# Mutating a nanobody against hemerythrin

The target is hemerythrin from Bacteroidota: MIQQNFKPLKKKKMDKDLIVWSEGYSVHIPEIDEQHKKLISLINRLYNAYLNKKHQSEISQIIKEIKEYAFYHFSTEEKLFEKHNYAEKKEHIEIHNGFIDEINQLVKTHESSSLVLTMKTMTFLQRWLTNHILKEDKKYVGKI

The starting nanobody, numbered sequentially along its chain: EVQLVESGGGLVQAGGSLRLSCVASGITDALKSMAWYRQPPGNERDWVATIFDDETTYADSVKGRFTVSRDNAKNTLYLQMNSLEPEDTATYYCWDRANSIWGQGTLVTVSS

Folding the sequences together gives this model.
Amino acid sequence: MIQQNFKPLKKKKMDKDLIVWSEGYSVHIPEIDEQHKKLISLINRLYNAYLNKKHQSEISQIIKEIKEYAFYHFSTEEKLFEKHNYAEKKEHIEIHNGFIDEINQLVKTHESSSLVLTMKTMTFLQRWLTNHILKEDKKYVGKI
Amino acid sequence: EVQLVESGGGLVQAGGSLRLSCVASGITDALKSMAWYRQPPGNERDWVATIFDDETTYADSVKGRFTVSRDNAKNTLYLQMNSLEPEDTATYYCWDRANSIWGQGTLVTVSS
Repeated sequence: MIQQNFKPLKKKKMDKDLIVWSEGYSVHIPEIDEQHKKLISLINRLYNAYLNKKHQSEISQIIKEIKEYAFYHFSTEEKLFEKHNYAEKKEHIEIHNGFIDEINQLVKTHESSSLVLTMKTMTFLQRWLTNHILKEDKKYVGKI
Repeated sequence: EVQLVESGGGLVQAGGSLRLSCVASGITDALKSMAWYRQPPGNERDWVATIFDDETTYADSVKGRFTVSRDNAKNTLYLQMNSLEPEDTATYYCWDRANSIWGQGTLVTVSS
């Protein structure tokens, strides 16, 4: 077991990271890197709530935080795309809009009287974010 | 119950202007994160512009000619389209990004 002197998101006996930040994720823009780290931390927090069978209200709040932070983060990137006339702006915004549609669907499903997270949902969030950063966000490195 | 209704489409000559409206009903915060899309005849929907809070982003094909604005008191999103070209002919849709809600669309036809 690992004991930690860091913030509450550092590893304890039951805490696990679904996504682990590495420098391979960096897009060399400090504001965006910090926002990516925040999204990762929110997804890891949801994963631990799932593993620890937390109450539905706590899970619902984390999902809402993920949605709100994703909008904020996409707005930061899209503003930079506009400012720098990023050539693939259209394709990148379409990918953001696709995720927004998926996360809105997740929120709507959660609005039922009981929502049960599944590992399928956690895998979707994991794969979407990691692939988006490593594939799509990397395309704008040195261009915004 | 949430609905978006576009209006202001019509027939216009190339070089002309139109102002589209998208009225939101049943939504108090719908206008915070919105987008305009268009669907040319026989083609897929194509992104035109996005607004988040007061920040706007435009597709390259319309930048400098189209302007998004909103009037929160009227729950209305606008698309001002200037210097219209035949290639702008499409059905224009507003999309509530926050709730994934589409309007019914308004047809714009630009004649040469």

All structures and binding changes here are computed predictions, not experimental observations.

## Trial 1

What does T50R+Y58N do to the starting design?

Predicted affinity falls sharply. Originally, binder T50 only grazes target E78 and I93, while binder Y58 makes a backbone hydrogen bond to target K89. The variant has no reliable pose. Arginine may be too bulky here, but either mutation could be responsible.

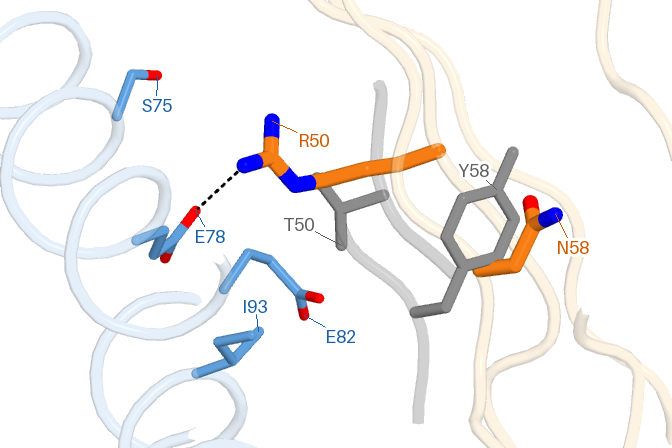
T50R+Y58N near target E78 and I93, with old side chains gray, new ones orange and target residues blue. Here and below, any dashes link polar atoms that lie close in one sampled model; the description keeps to bonds found in a majority of the models.

## Trial 2

How does the starting design respond to Y58H+S100H?

Computed binding goes far down. Binder S100, in CDR3, hydrogen-bonds to target D101 and N104, and a histidine ring may not fit where that small hydroxyl sits. With Y58 also replaced and no dependable structure, the cause stays uncertain.

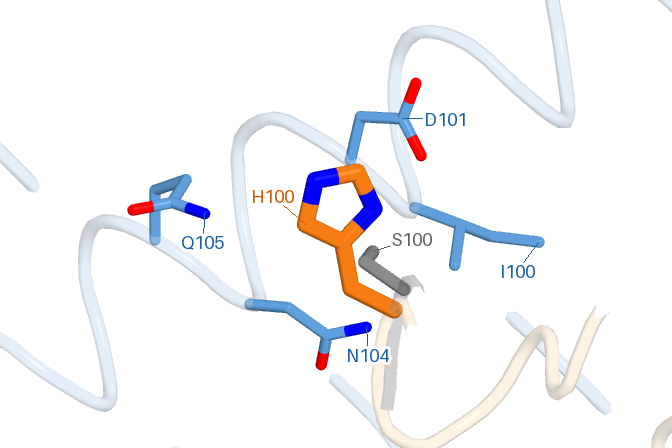
S100H beside target D101 and N104.

## Trial 3

What follows from R97S+A98P in CDR3?

A large fall in predicted affinity follows. Binder R97 forms a salt bridge with target E78 and contacts target N97, I100 and N104, while binder A98 makes backbone hydrogen bonds to target K67 and N104. The variant cannot be placed reliably. Serine lacks arginine's reach and charge, and proline may distort the loop.

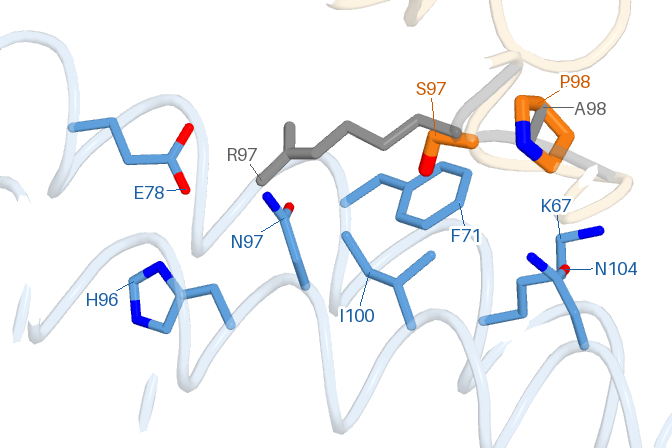
R97S+A98P laid onto the earlier pose, near target K67, E78 and N104.

## Trial 4

How does F52L+T57N, in CDR2, fare?

Computed binding goes down steeply. Binder F52 rests against target F71 and S75, and binder T57 against target E82, K89 and I93. Losing the aromatic ring and threonine's methyl group could loosen this packing, though no trustworthy pose confirms it.

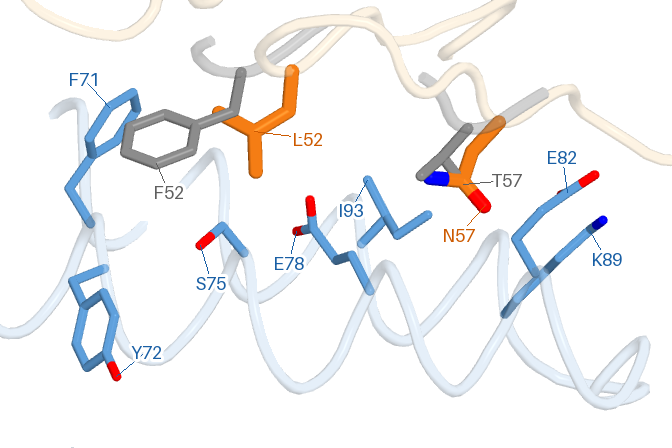
F52L+T57N among target F71, S75, E82, K89 and I93.

## Trial 5

What is the effect of R97L+N99A?

Predicted affinity falls a long way, leaving the pose uncertain. Leucine cannot reproduce the bonds from binder R97's side chain to target E78 and N97. Binder N99 only brushes target N104 and K108, so losing arginine is the likelier cause.

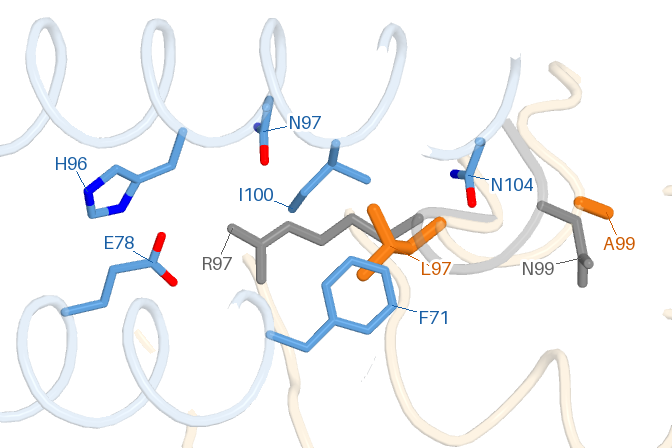
R97L+N99A overlaid on the earlier pose, with target E78, N97 and N104.

## Trial 6

What happens when T50W+R97F introduces aromatic rings?

Computed binding goes far down, and the starting design remains the best so far. Phenylalanine offers no charge to target E78, and tryptophan may crowd target E78 and I93. Without a convincing pose, both explanations are inferences.

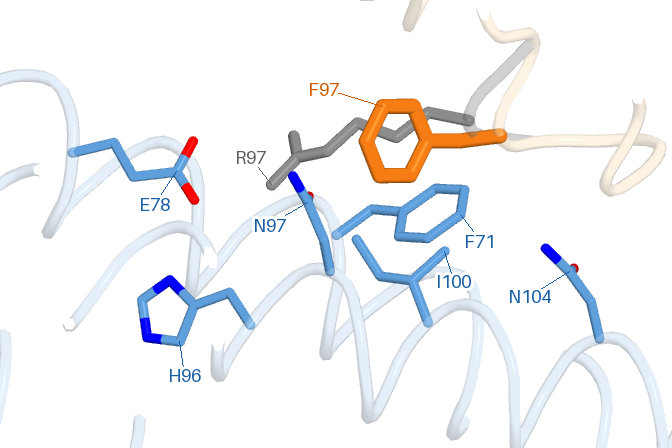
R97F placed on the earlier pose, near target F71, E78 and N97.

## Trial 7

What comes of shortening side chains with E55S+A98G?

Predicted affinity rises, making this the best design so far. In CDR2, binder S55 still lies against target K79 but loses glutamate's salt bridge. Binder G98 keeps the backbone hydrogen bond to target K67, giving up alanine's contacts with target F71 and N104. Framework K63 also stops packing against target E82. These losses do not explain the gain, though glycine might let CDR3 relax.

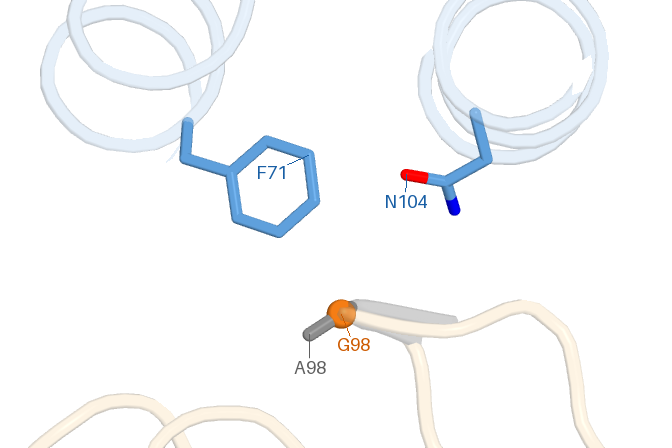
A98G next to target F71 and N104.

## Trial 8

With E55S+A98G carried forward, what does T57D+S100T do?

It sends computed binding sharply down, and no clear pose emerges. Aspartate brings a negative charge to where binder T57 meets target E82, suggesting repulsion. Threonine keeps the hydroxyl of binder S100, but its extra methyl could disturb the hydrogen bonds to target D101 and N104.

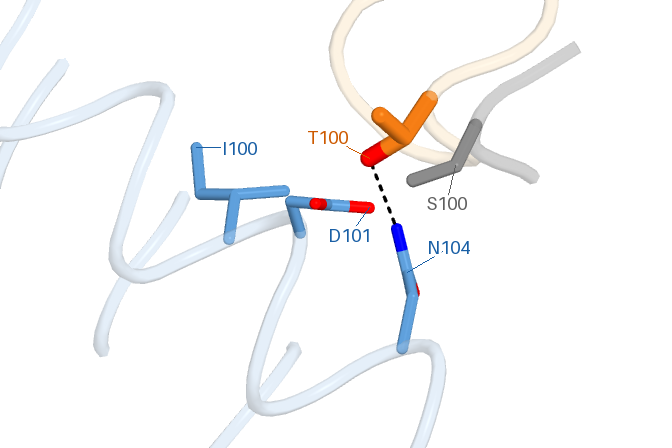
S100T alongside target I100, D101 and N104.

## Trial 9

Where does Y58W+R97N lead?

Predicted affinity falls heavily, and the nanobody sits differently. Binder W58 merely skims target K79, without the old backbone bond to target K89. The new asparagine lacks arginine's salt bridge to target E78, instead touching target F71 and making a backbone hydrogen bond to target K67. Losing that bridge may let the binder shift.

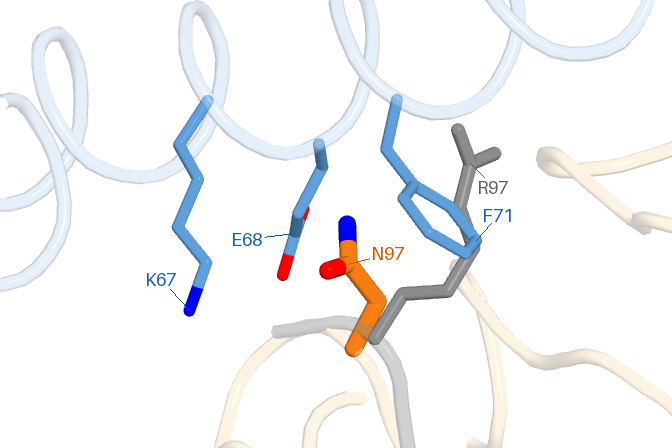
R97N with the old binder laid onto the new pose, near target K67, E68 and F71.

## Trial 10

How does Y58Q+R97Y compare with the best design so far?

Computed binding goes down greatly, with no dependable placement. Tyrosine can hydrogen-bond, but it cannot replace the charge pairing between binder R97 and target E78. Replacing binder Y58 may contribute too.

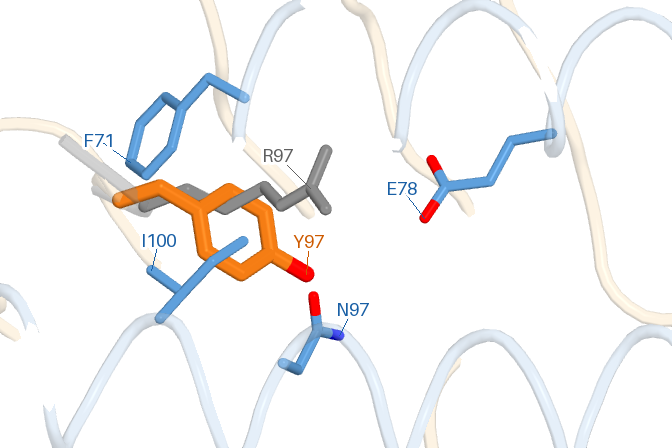
R97Y superimposed on the earlier pose, with target F71, E78, N97 and I100.

## Trial 11

What does S55G+T56L do in CDR2?

Computed binding goes up, and both mutations are kept. Binder G55 has less contact with target K79 than serine does, and binder L56, like threonine, hardly reaches target E82. The neighbors shift more: binder F52 leaves target F71 for E78 and K79, binder D54 settles against K79, and binder T57 releases target K89 and I93. The benefit may come from reseating the loop.

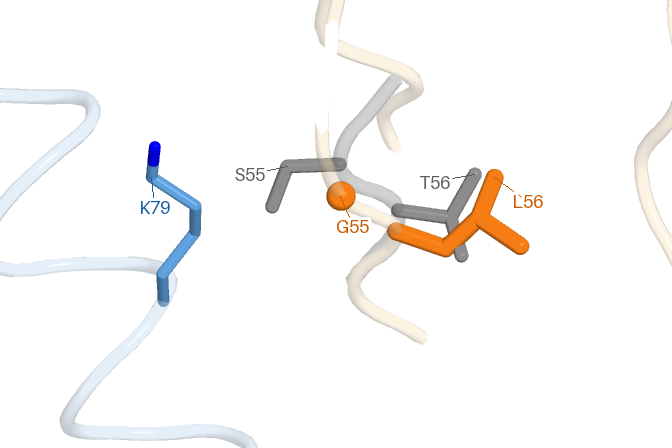
S55G+T56L beside target K79.

## Trial 12

What results from adding F52Y+I101V?

Predicted affinity rises, giving a new best design so far. Binder Y52 retains the ring's packing against target S75, E78 and K79 and adds a hydrogen bond to E78. In CDR3, binder V101 loses isoleucine's marginal contact with target K108. Binder D54 no longer packs against target K79, although they share a salt bridge. A hydroxyl donating to a carboxylate plausibly explains the gain, but F52Y is not tested alone.

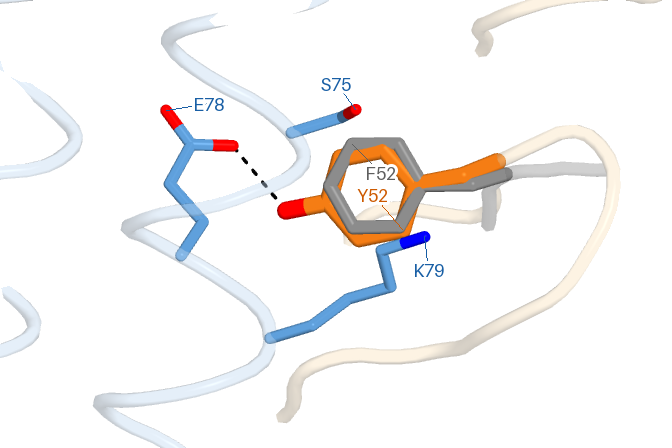
F52Y with target S75, E78 and K79.

## Trial 13

How does T57I+W95Y affect this design?

The fall in predicted affinity is large. Binder I57 touches target E78 and E82, as threonine does. In CDR3, binder Y95 trades tryptophan's packing against target N97 and I100 for a hydrogen bond to target D101. Framework W47 loses its hold on target E94. New contacts, including binder S33 against target F71, apparently fail to compensate.

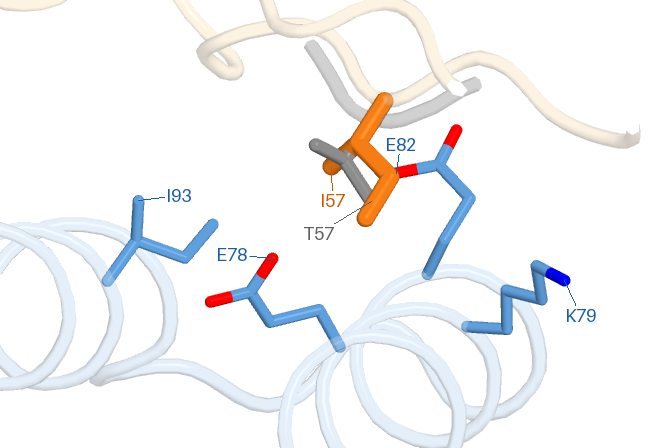
T57I amid target E78, K79, E82 and I93.

## Trial 14

What if the mutations are T57K+R97Y instead?

Computed binding goes far down, and the pose is unresolved. Lysine might seem suited to target E78 and E82, the acidic neighbors of binder T57. However, it may be too long, and tyrosine again removes binder R97's salt bridge to E78.

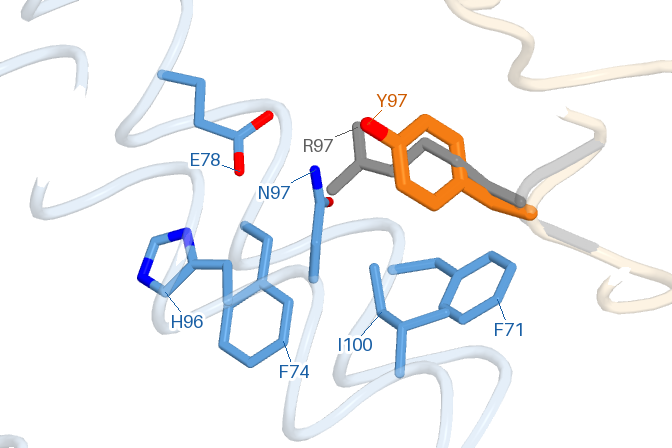
R97Y set onto the earlier pose, near target F74, E78, H96 and N97.

## Trial 15

What does G55R+N99I bring?

Predicted affinity falls steeply, and the binding pose changes. Whereas binder G55 sits near target K79, R55 lies against target F71 and K67, close to the lysine's positive charge. Binder I99 loses asparagine's backbone hydrogen bond to target K108 and finds no lasting partner. Repulsion from K79 may encourage the move.

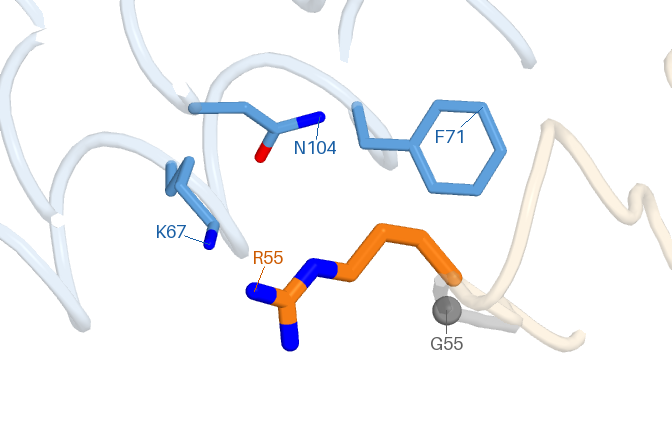
G55R with the old binder laid onto the new pose, near target K67, F71 and N104.

## Trial 16

How does D54I+W95Q turn out?

Computed binding goes down by a wide margin, so neither mutation is kept. Isoleucine cannot form binder D54's salt bridge to target K79, and glutamine lacks the broad ring that binder W95 lays against target N97 and I100. No reliable pose shows which matters more.

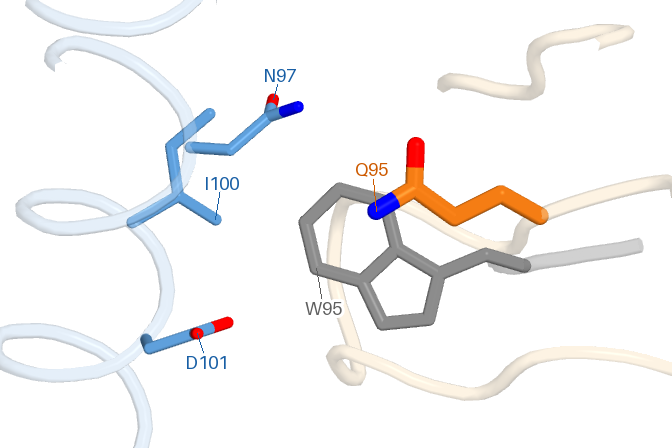
W95Q near target N97, I100 and D101.

## What this target wants from a binder

The best design overall carries F52Y+E55G+T56L+A98G+I101V, and its predicted affinity is far above that of the start: EVQLVESGGGLVQAGGSLRLSCVASGITDALKSMAWYRQPPGNERDWVATIYDDGLTYADSVKGRFTVSRDNAKNTLYLQMNSLEPEDTATYYCWDRGNSVWGQGTLVTVSS

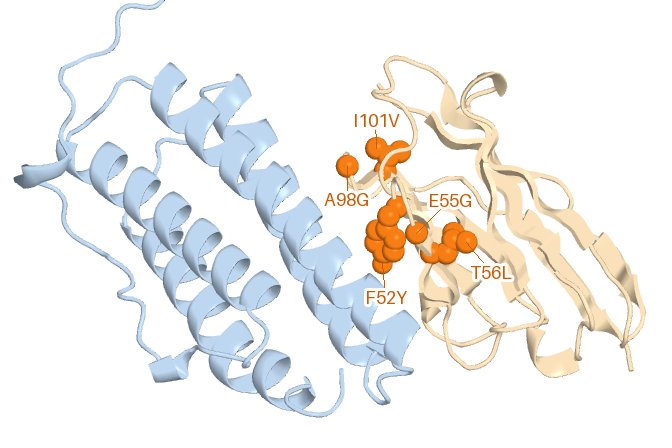
The final complex, with the target pale blue, the binder pale orange and side chains that differ from the start as orange spheres.

The predictions favor complementary charges along the target's helices: binder R97 opposite target E78, binder K63 opposite target E82, and binder D46, D54 and D60 opposite target K90, K79 and K89, respectively. They also favor aromatic packing, with binder W47 on target K90, I93 and E94, binder W95 on target N97 and I100, and binder Y52 both touching and hydrogen-bonding to target E78.

Elsewhere, small side chains appear to suit the binder: glycine at 55 and 98, threonine at 57 against target E78 and E82, and serine at 100 for target D101 and N104.

Because mutations come in pairs, these individual preferences remain inferences. Even so, the predictions argue against replacing binder R97, W95, T57, Y58 or S100, and against placing bulk at 50, arginine at 55 or proline at 98.